The starting design is a 78-residue minibinder with two helices, and modelling cannot place it with confidence on its target, a metal-sensing transcriptional repressor from Chloroflexota. All structures and binding outcomes here are computed predictions, not laboratory measurements.

Target sequence: MRPLPSRRLMKPDQQSEITRRLRCAAGHLNAVSGMAEAGQPCEQVLQQLGAVRGALRAAADRLVAWEVQTSEAIILDGKSSRNRIAQLKRLQSLYTILTQRSNQPNEVIHD

Starting binder: SEEEPLAQLERTYHILKRYIAALIVYNSAVYAYDAAKDNGAGDDVVEARRQAAREAYREFMRIEREFRRSTNEFEANE

Co-folded model of the target and the binder:
Amino acid sequence: MRPLPSRRLMKPDQQSEITRRLRCAAGHLNAVSGMAEAGQPCEQVLQQLGAVRGALRAAADRLVAWEVQTSEAIILDGKSSRNRIAQLKRLQSLYTILTQRSNQPNEVIHD
Amino acid sequence: SEEEPLAQLERTYHILKRYIAALIVYNSAVYAYDAAKDNGAGDDVVEARRQAAREAYREFMRIEREFRRSTNEFEANE
Repeated sequence: MRPLPSRRLMKPDQQSEITRRLRCAAGHLNAVSGMAEAGQPCEQVLQQLGAVRGALRAAADRLVAWEVQTSEAIILDGKSSRNRIAQLKRLQSLYTILTQRSNQPNEVIHD
Repeated sequence: SEEEPLAQLERTYHILKRYIAALIVYNSAVYAYDAAKDNGAGDDVVEARRQAAREAYREFMRIEREFRRSTNEFEANE
């Protein structure tokens, strides 16, 4: 019985995609820093900074989705009930991290 | 409880998957709304993006309540 599948295109593709998104966001943030240094209008700098925040949020979402996906075998098919429970609680900890960052009110969206 | 521990674990995990998917949809919709405002999109586009974000938020909160309930039940059985 082999415990490790040798072909995991999904894992390398998702890791590479996340890294690319982070690098792109870092380059974008560097450009925003240059705009601020050049004295560009505050509104324009804030618009671009908002785009950087959105890109970082998308990367975080993909990280969490990937972690959930890679946890599936452990939670559903794991050998130890304690390890399966621990992995689910670890995912719950990711929820706490995300909700702290996502819980800032957006009054325009709320009823 | 009549529910087997394995079935309860699996249900909680599947609700978590739905929760994470809903959170991603919500974050994407908020980003699209913010981007439309920041880029000066027409009023119709901005309002459509706002309504999409509101719908995604409602669905996210509905699933979040399910996840919280399921997690509480699961931990009570530890």

Each mutant is made from, and compared with, the template, meaning the best binder so far.

Problem: What does T71Y, in the binder's second helix, do?

Solution: Predicted affinity increases greatly, and this mutant becomes the template. The binder now takes a defined position, with Tyr71 against target Leu88 and Gln92. The large ring may help anchor an otherwise poorly held binder.

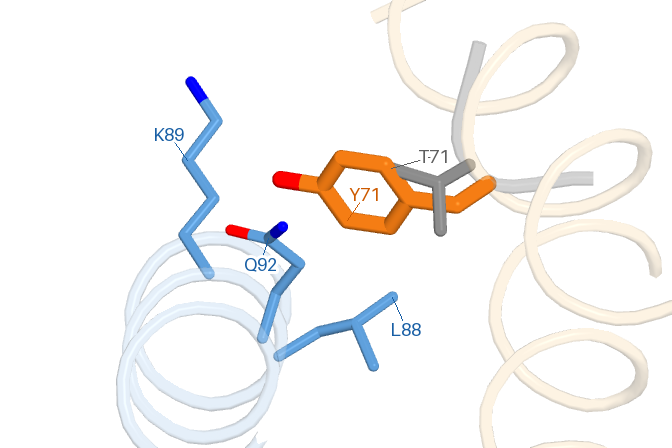
T71Y, with the old side chain gray, the new one orange, and target Leu88, Lys89 and Gln92 blue. Each close-up shows one of several predicted models, with close polar atoms joined by dashes; the description keeps to bonds found in a majority of the models.

Problem: How do K17H in the first helix and R68W in the second fare together?

Solution: The mutant is expected to be a weaker binder. Lys17 forms a salt bridge with target Glu72, whereas His17 rests on target Val68. Arg68 grazes target Tyr95, while Trp68 meets target Gln92. Binder Tyr19 and Phe67 also lose contacts. The missing salt bridge may matter, but neither mutation is tested alone.

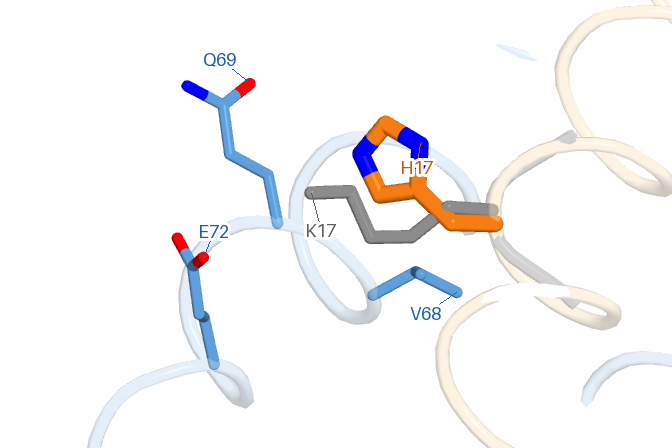
K17H beside target Val68, Gln69 and Glu72.

Problem: What follows from I20P and L23P, both in the first helix?

Solution: Predicted affinity decreases. Position 20 still touches target Ala65, but position 23 shifts from target Leu98 to Asp61, and binder Leu6 and Asn27 lose packing. Proline lacks the backbone NH that helices use for hydrogen bonding, so the pair probably distorts this helix.

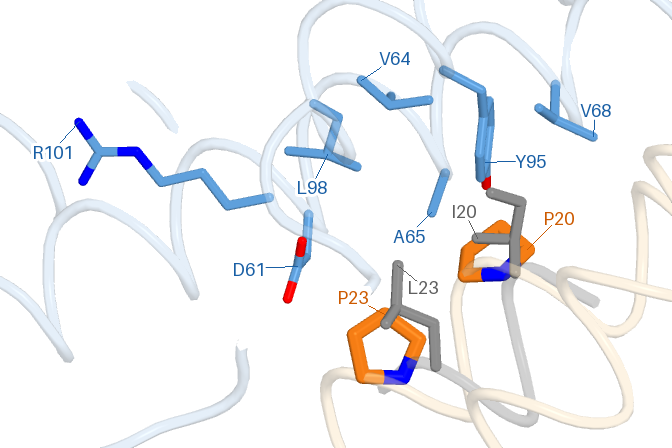
I20P and L23P among target Asp61, Ala65 and Leu98.

Problem: How does the first helix respond to L9F?

Solution: A far weaker binder is expected. Leu9 nestles among target Ile75, Arg84 and Ile85, but with Phe9 the binder has no reliable placement. The rigid ring is probably too bulky for this space.

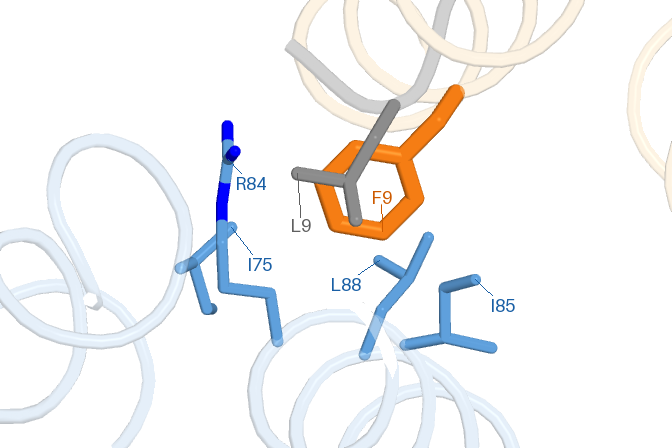
L9F with target Ile75, Arg84, Ile85 and Leu88.

Problem: What is the effect of Y26K, further along that helix?

Solution: Predicted affinity holds steady, and the template stays. Tyr26 only brushes target Ile109 and Lys26 finds no lasting partner, so little seems at stake.

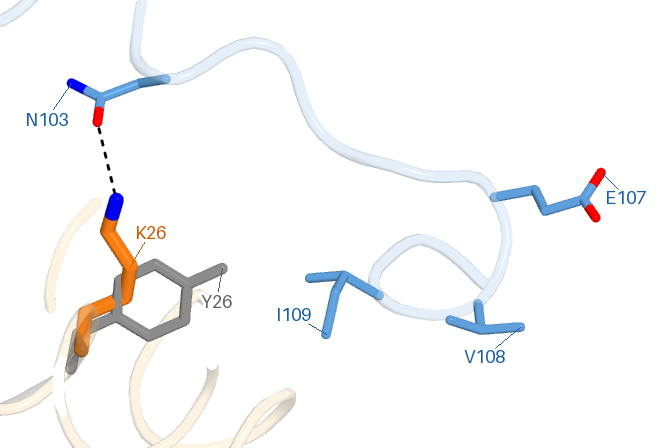
Y26K near target Glu107, Val108 and Ile109.

Problem: What happens with Y19L, midway along the first helix?

Solution: This is expected to be a much stronger binder, and it becomes the template. Tyr19 touches target Tyr95 and Thr99, while Leu19 keeps only Tyr95. Binder Ile20 now reaches that same tyrosine, Tyr26 hydrogen-bonds to target His110, and Glu78 meets target Ile85, although binder Phe67 and Tyr71 lose some packing. The smaller leucine may let the helix settle more snugly.

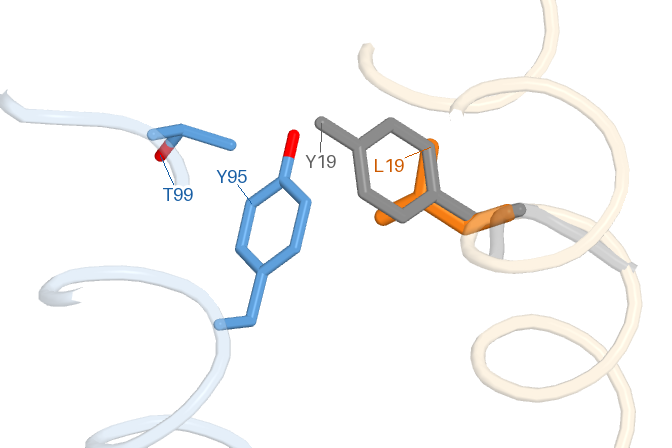
Y19L beside target Tyr95 and Thr99.

Problem: What does L6W do near the start of the first helix?

Solution: Predicted affinity is essentially unchanged, so Leu6 stays. Leucine lies against target Arg84, and tryptophan adds target Ser81 and Ile85. Covering more surface at this edge apparently offers little.

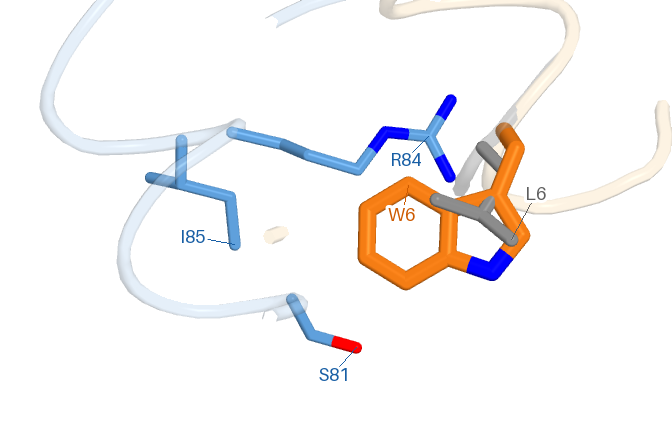
L6W with target Ser81, Arg84 and Ile85.

Problem: How does I20V, in the first helix, compare?

Solution: The mutant is expected to bind about equally well and is not kept. The shorter valine retains target Ala65 but loses Tyr95. Binder Leu16 picks up that tyrosine, perhaps compensating.

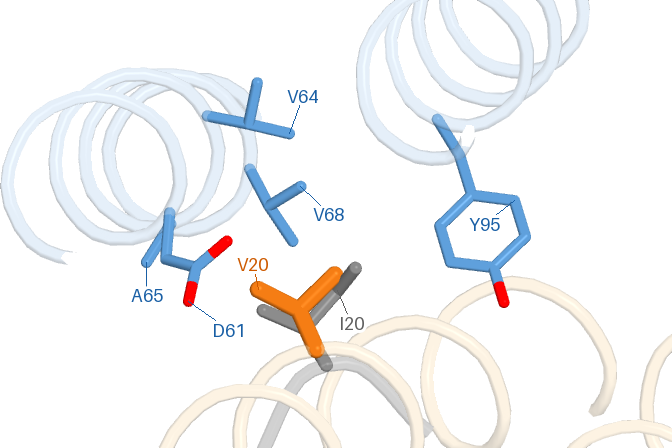
I20V among target Ala65, Val68 and Tyr95.

Problem: What comes of E10L in the same helix?

Solution: Predicted affinity hardly moves, and Glu10 remains. Glutamate touches target Leu76 and pairs with target Arg84, whereas leucine lies on target Ile75 and Leu76. Binder Lys17 also loses its salt bridge. Added nonpolar contact may offset the lost charge pairs.

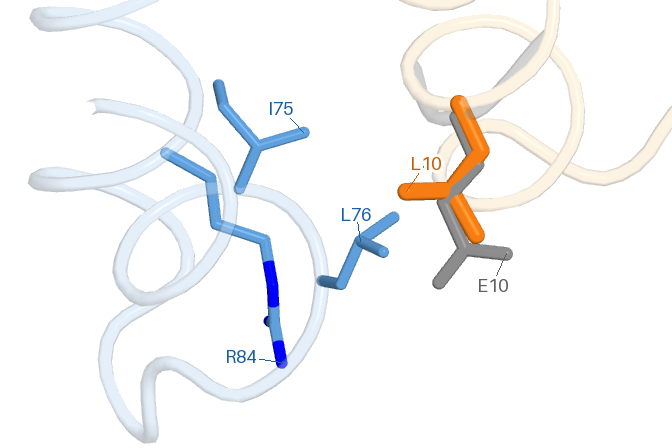
E10L beside target Ile75, Leu76 and Arg84.

Problem: What do the first-helix neighbours N27H and S28D do together?

Solution: Predicted affinity increases, and both enter the template. Like Asn27, His27 leans on target Arg57 and hydrogen-bonds to target Asp61, but it adds a hydrogen bond to target Gln104 and packing with target Asp61 and Pro105. Ser28 has no stable partner, whereas Asp28 forms a salt bridge with target Arg62. Bridging the target's helix and loop may help, as may the charge pair, but their shares cannot be separated.

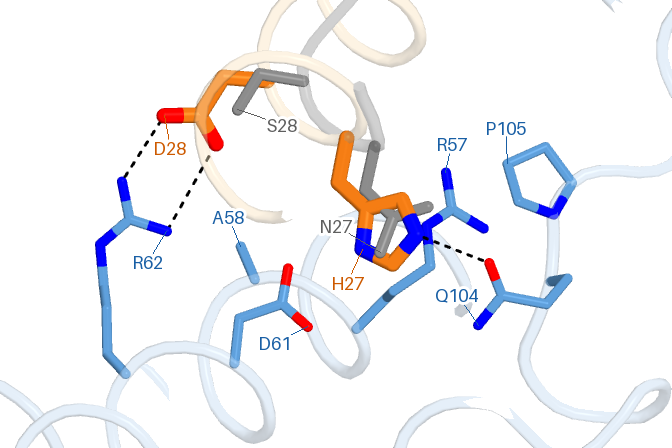
N27H and S28D with target Arg57, Asp61, Arg62, Gln104 and Pro105.

Problem: What does D34A, late in the first helix, change?

Solution: Expected binding stays level, and the template stands. Asp34 sits near the likewise negative target Glu107, which Ala34 merely skims. Any repulsion relieved seems minor.

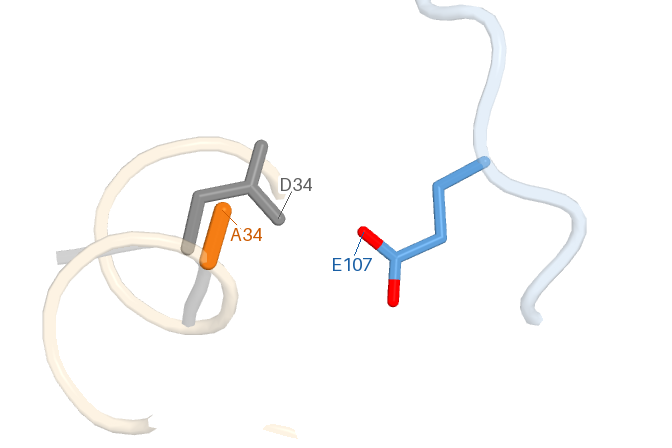
D34A beside target Glu107.

Problem: How does F60L fare in the second helix?

Solution: No appreciable change in affinity is predicted, so Phe60 stays. Its ring rests on target Tyr95, which leucine scarcely reaches, and binder His27 and Val30 lose their hold on the target loop. The contacts do not explain why these losses are tolerated.

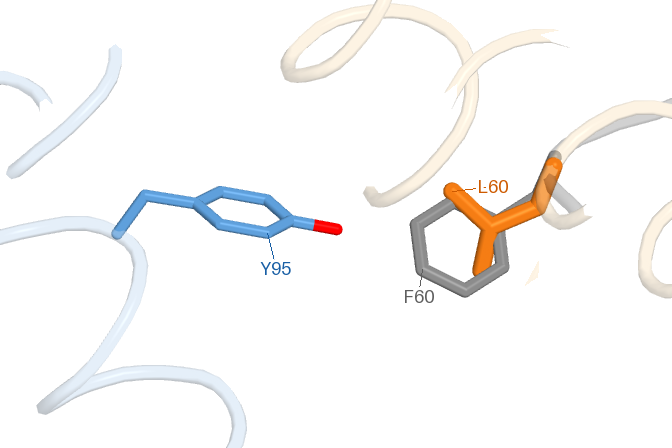
F60L beside target Tyr95.

Problem: What if D34N in the first helix accompanies E64I in the second?

Solution: Predicted affinity is much the same, and neither is kept. Asn34 removes the like charge near target Glu107, while Ile64 gives up glutamate's hydrogen bond and most of its packing with target Tyr95. Binder His27 and Val30 again lose their loop contacts. The effects could be small or could cancel.

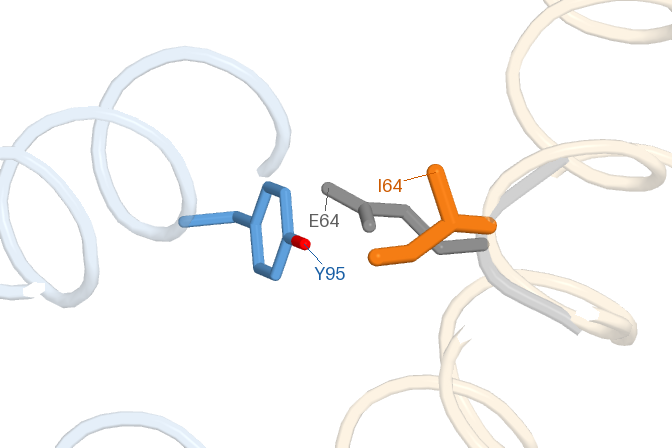
E64I beside target Tyr95.

Problem: What results from R50M in the second helix?

Solution: A comparable binder is expected, leaving the template unchanged. Arg50 only grazes target Val108 and Ile109, and Met50 makes no persistent contact, suggesting a peripheral position.

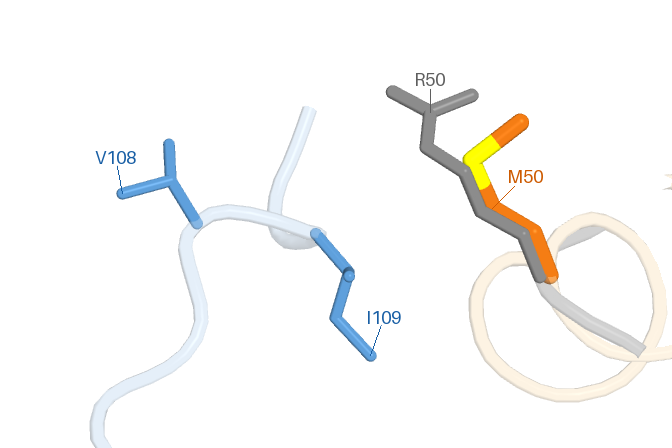
R50M near target Val108 and Ile109.

Problem: What does Y71T, restoring the second helix's original threonine, do now?

Solution: Predicted affinity stays about level, and the template keeps Tyr71. Threonine hydrogen-bonds to target Gln92 where the ring packs against it. Binder Arg54 and Phe67 gain contacts, while Glu78 loses target Ile85. The mutations adopted since T71Y probably hold the binder well enough to make the ring dispensable.

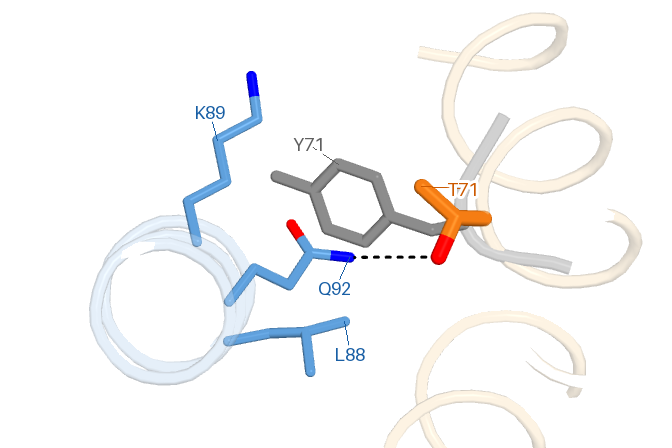
Y71T with target Leu88, Lys89 and Gln92.

Problem: How does R54K, also in the second helix, compare?

Solution: It is expected to bind similarly and is not adopted. Both side chains lie on target Ile109. Lysine replaces arginine's hydrogen bond to the backbone of target Asp111 with packing on that residue, apparently an even trade.

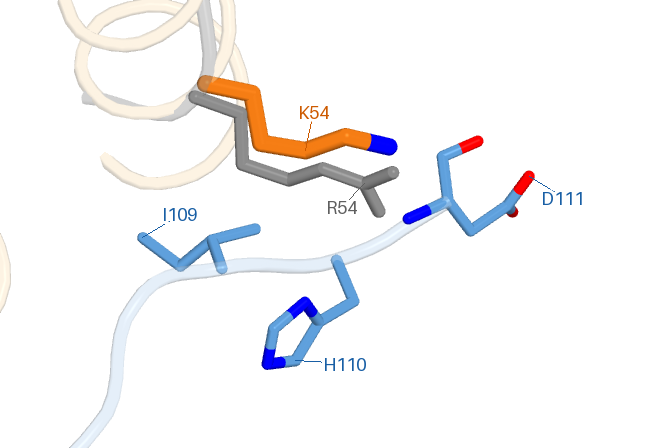
R54K beside target Ile109, His110 and Asp111.

Problem: What does the first-helix mutation D34N do alone?

Solution: Predicted affinity shows no real shift, and Asp34 stays. Asparagine removes the negative charge near target Glu107 and lightly touches target Val108. As with alanine, neutralizing this position seems unimportant.

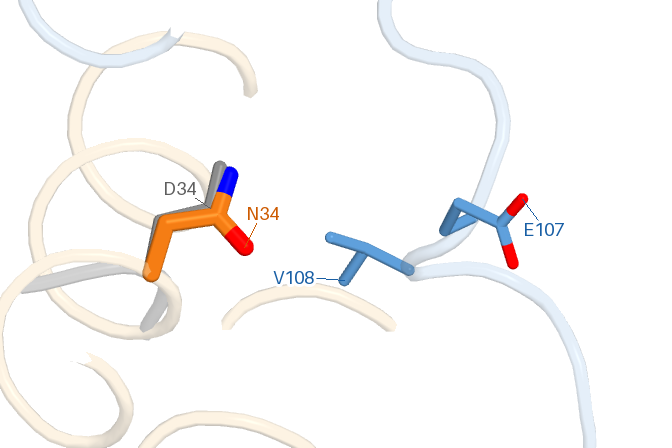
D34N near target Glu107 and Val108.

The best design overall carries Y19L, N27H, S28D and T71Y. It has a confidently modelled interface and is expected to be a far stronger binder than the start.

Final binder: SEEEPLAQLERTYHILKRLIAALIVYHDAVYAYDAAKDNGAGDDVVEARRQAAREAYREFMRIEREFRRSYNEFEANE

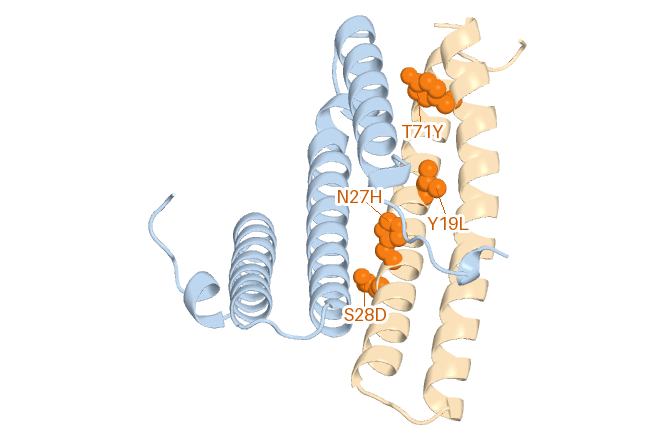
The final complex, with the target pale blue, the binder pale orange, and side chains that differ from the start as orange spheres.

Against this target, the predictions favor a first helix with a well-fitted nonpolar face. Leucine is preferred to the aromatic rings tried at binder position 9, near target Arg84 and Ile85, and at position 19, against target Tyr95. Binder Tyr13, Leu16, Ile20 and Leu23 continue this face, though Tyr13 and Leu16 are never varied and valine also serves at 20. Alongside it, the predictions favor matched polar groups: Lys17 opposite target Glu72, and His27 with Asp28 opposite target Asp61, Arg62 and the nearby loop. The evidence for these comes from paired mutations.

On the second helix, tyrosine at 71, against target Gln92, helps the poorly anchored start but appears optional in the final design. Binder positions 6, 10, 26, 34, 50, 54, 60 and 64 accept the mutations tried without predicted gain. The predictions argue against a bulky ring at 9, prolines within the first helix, and the combination of K17H and R68W.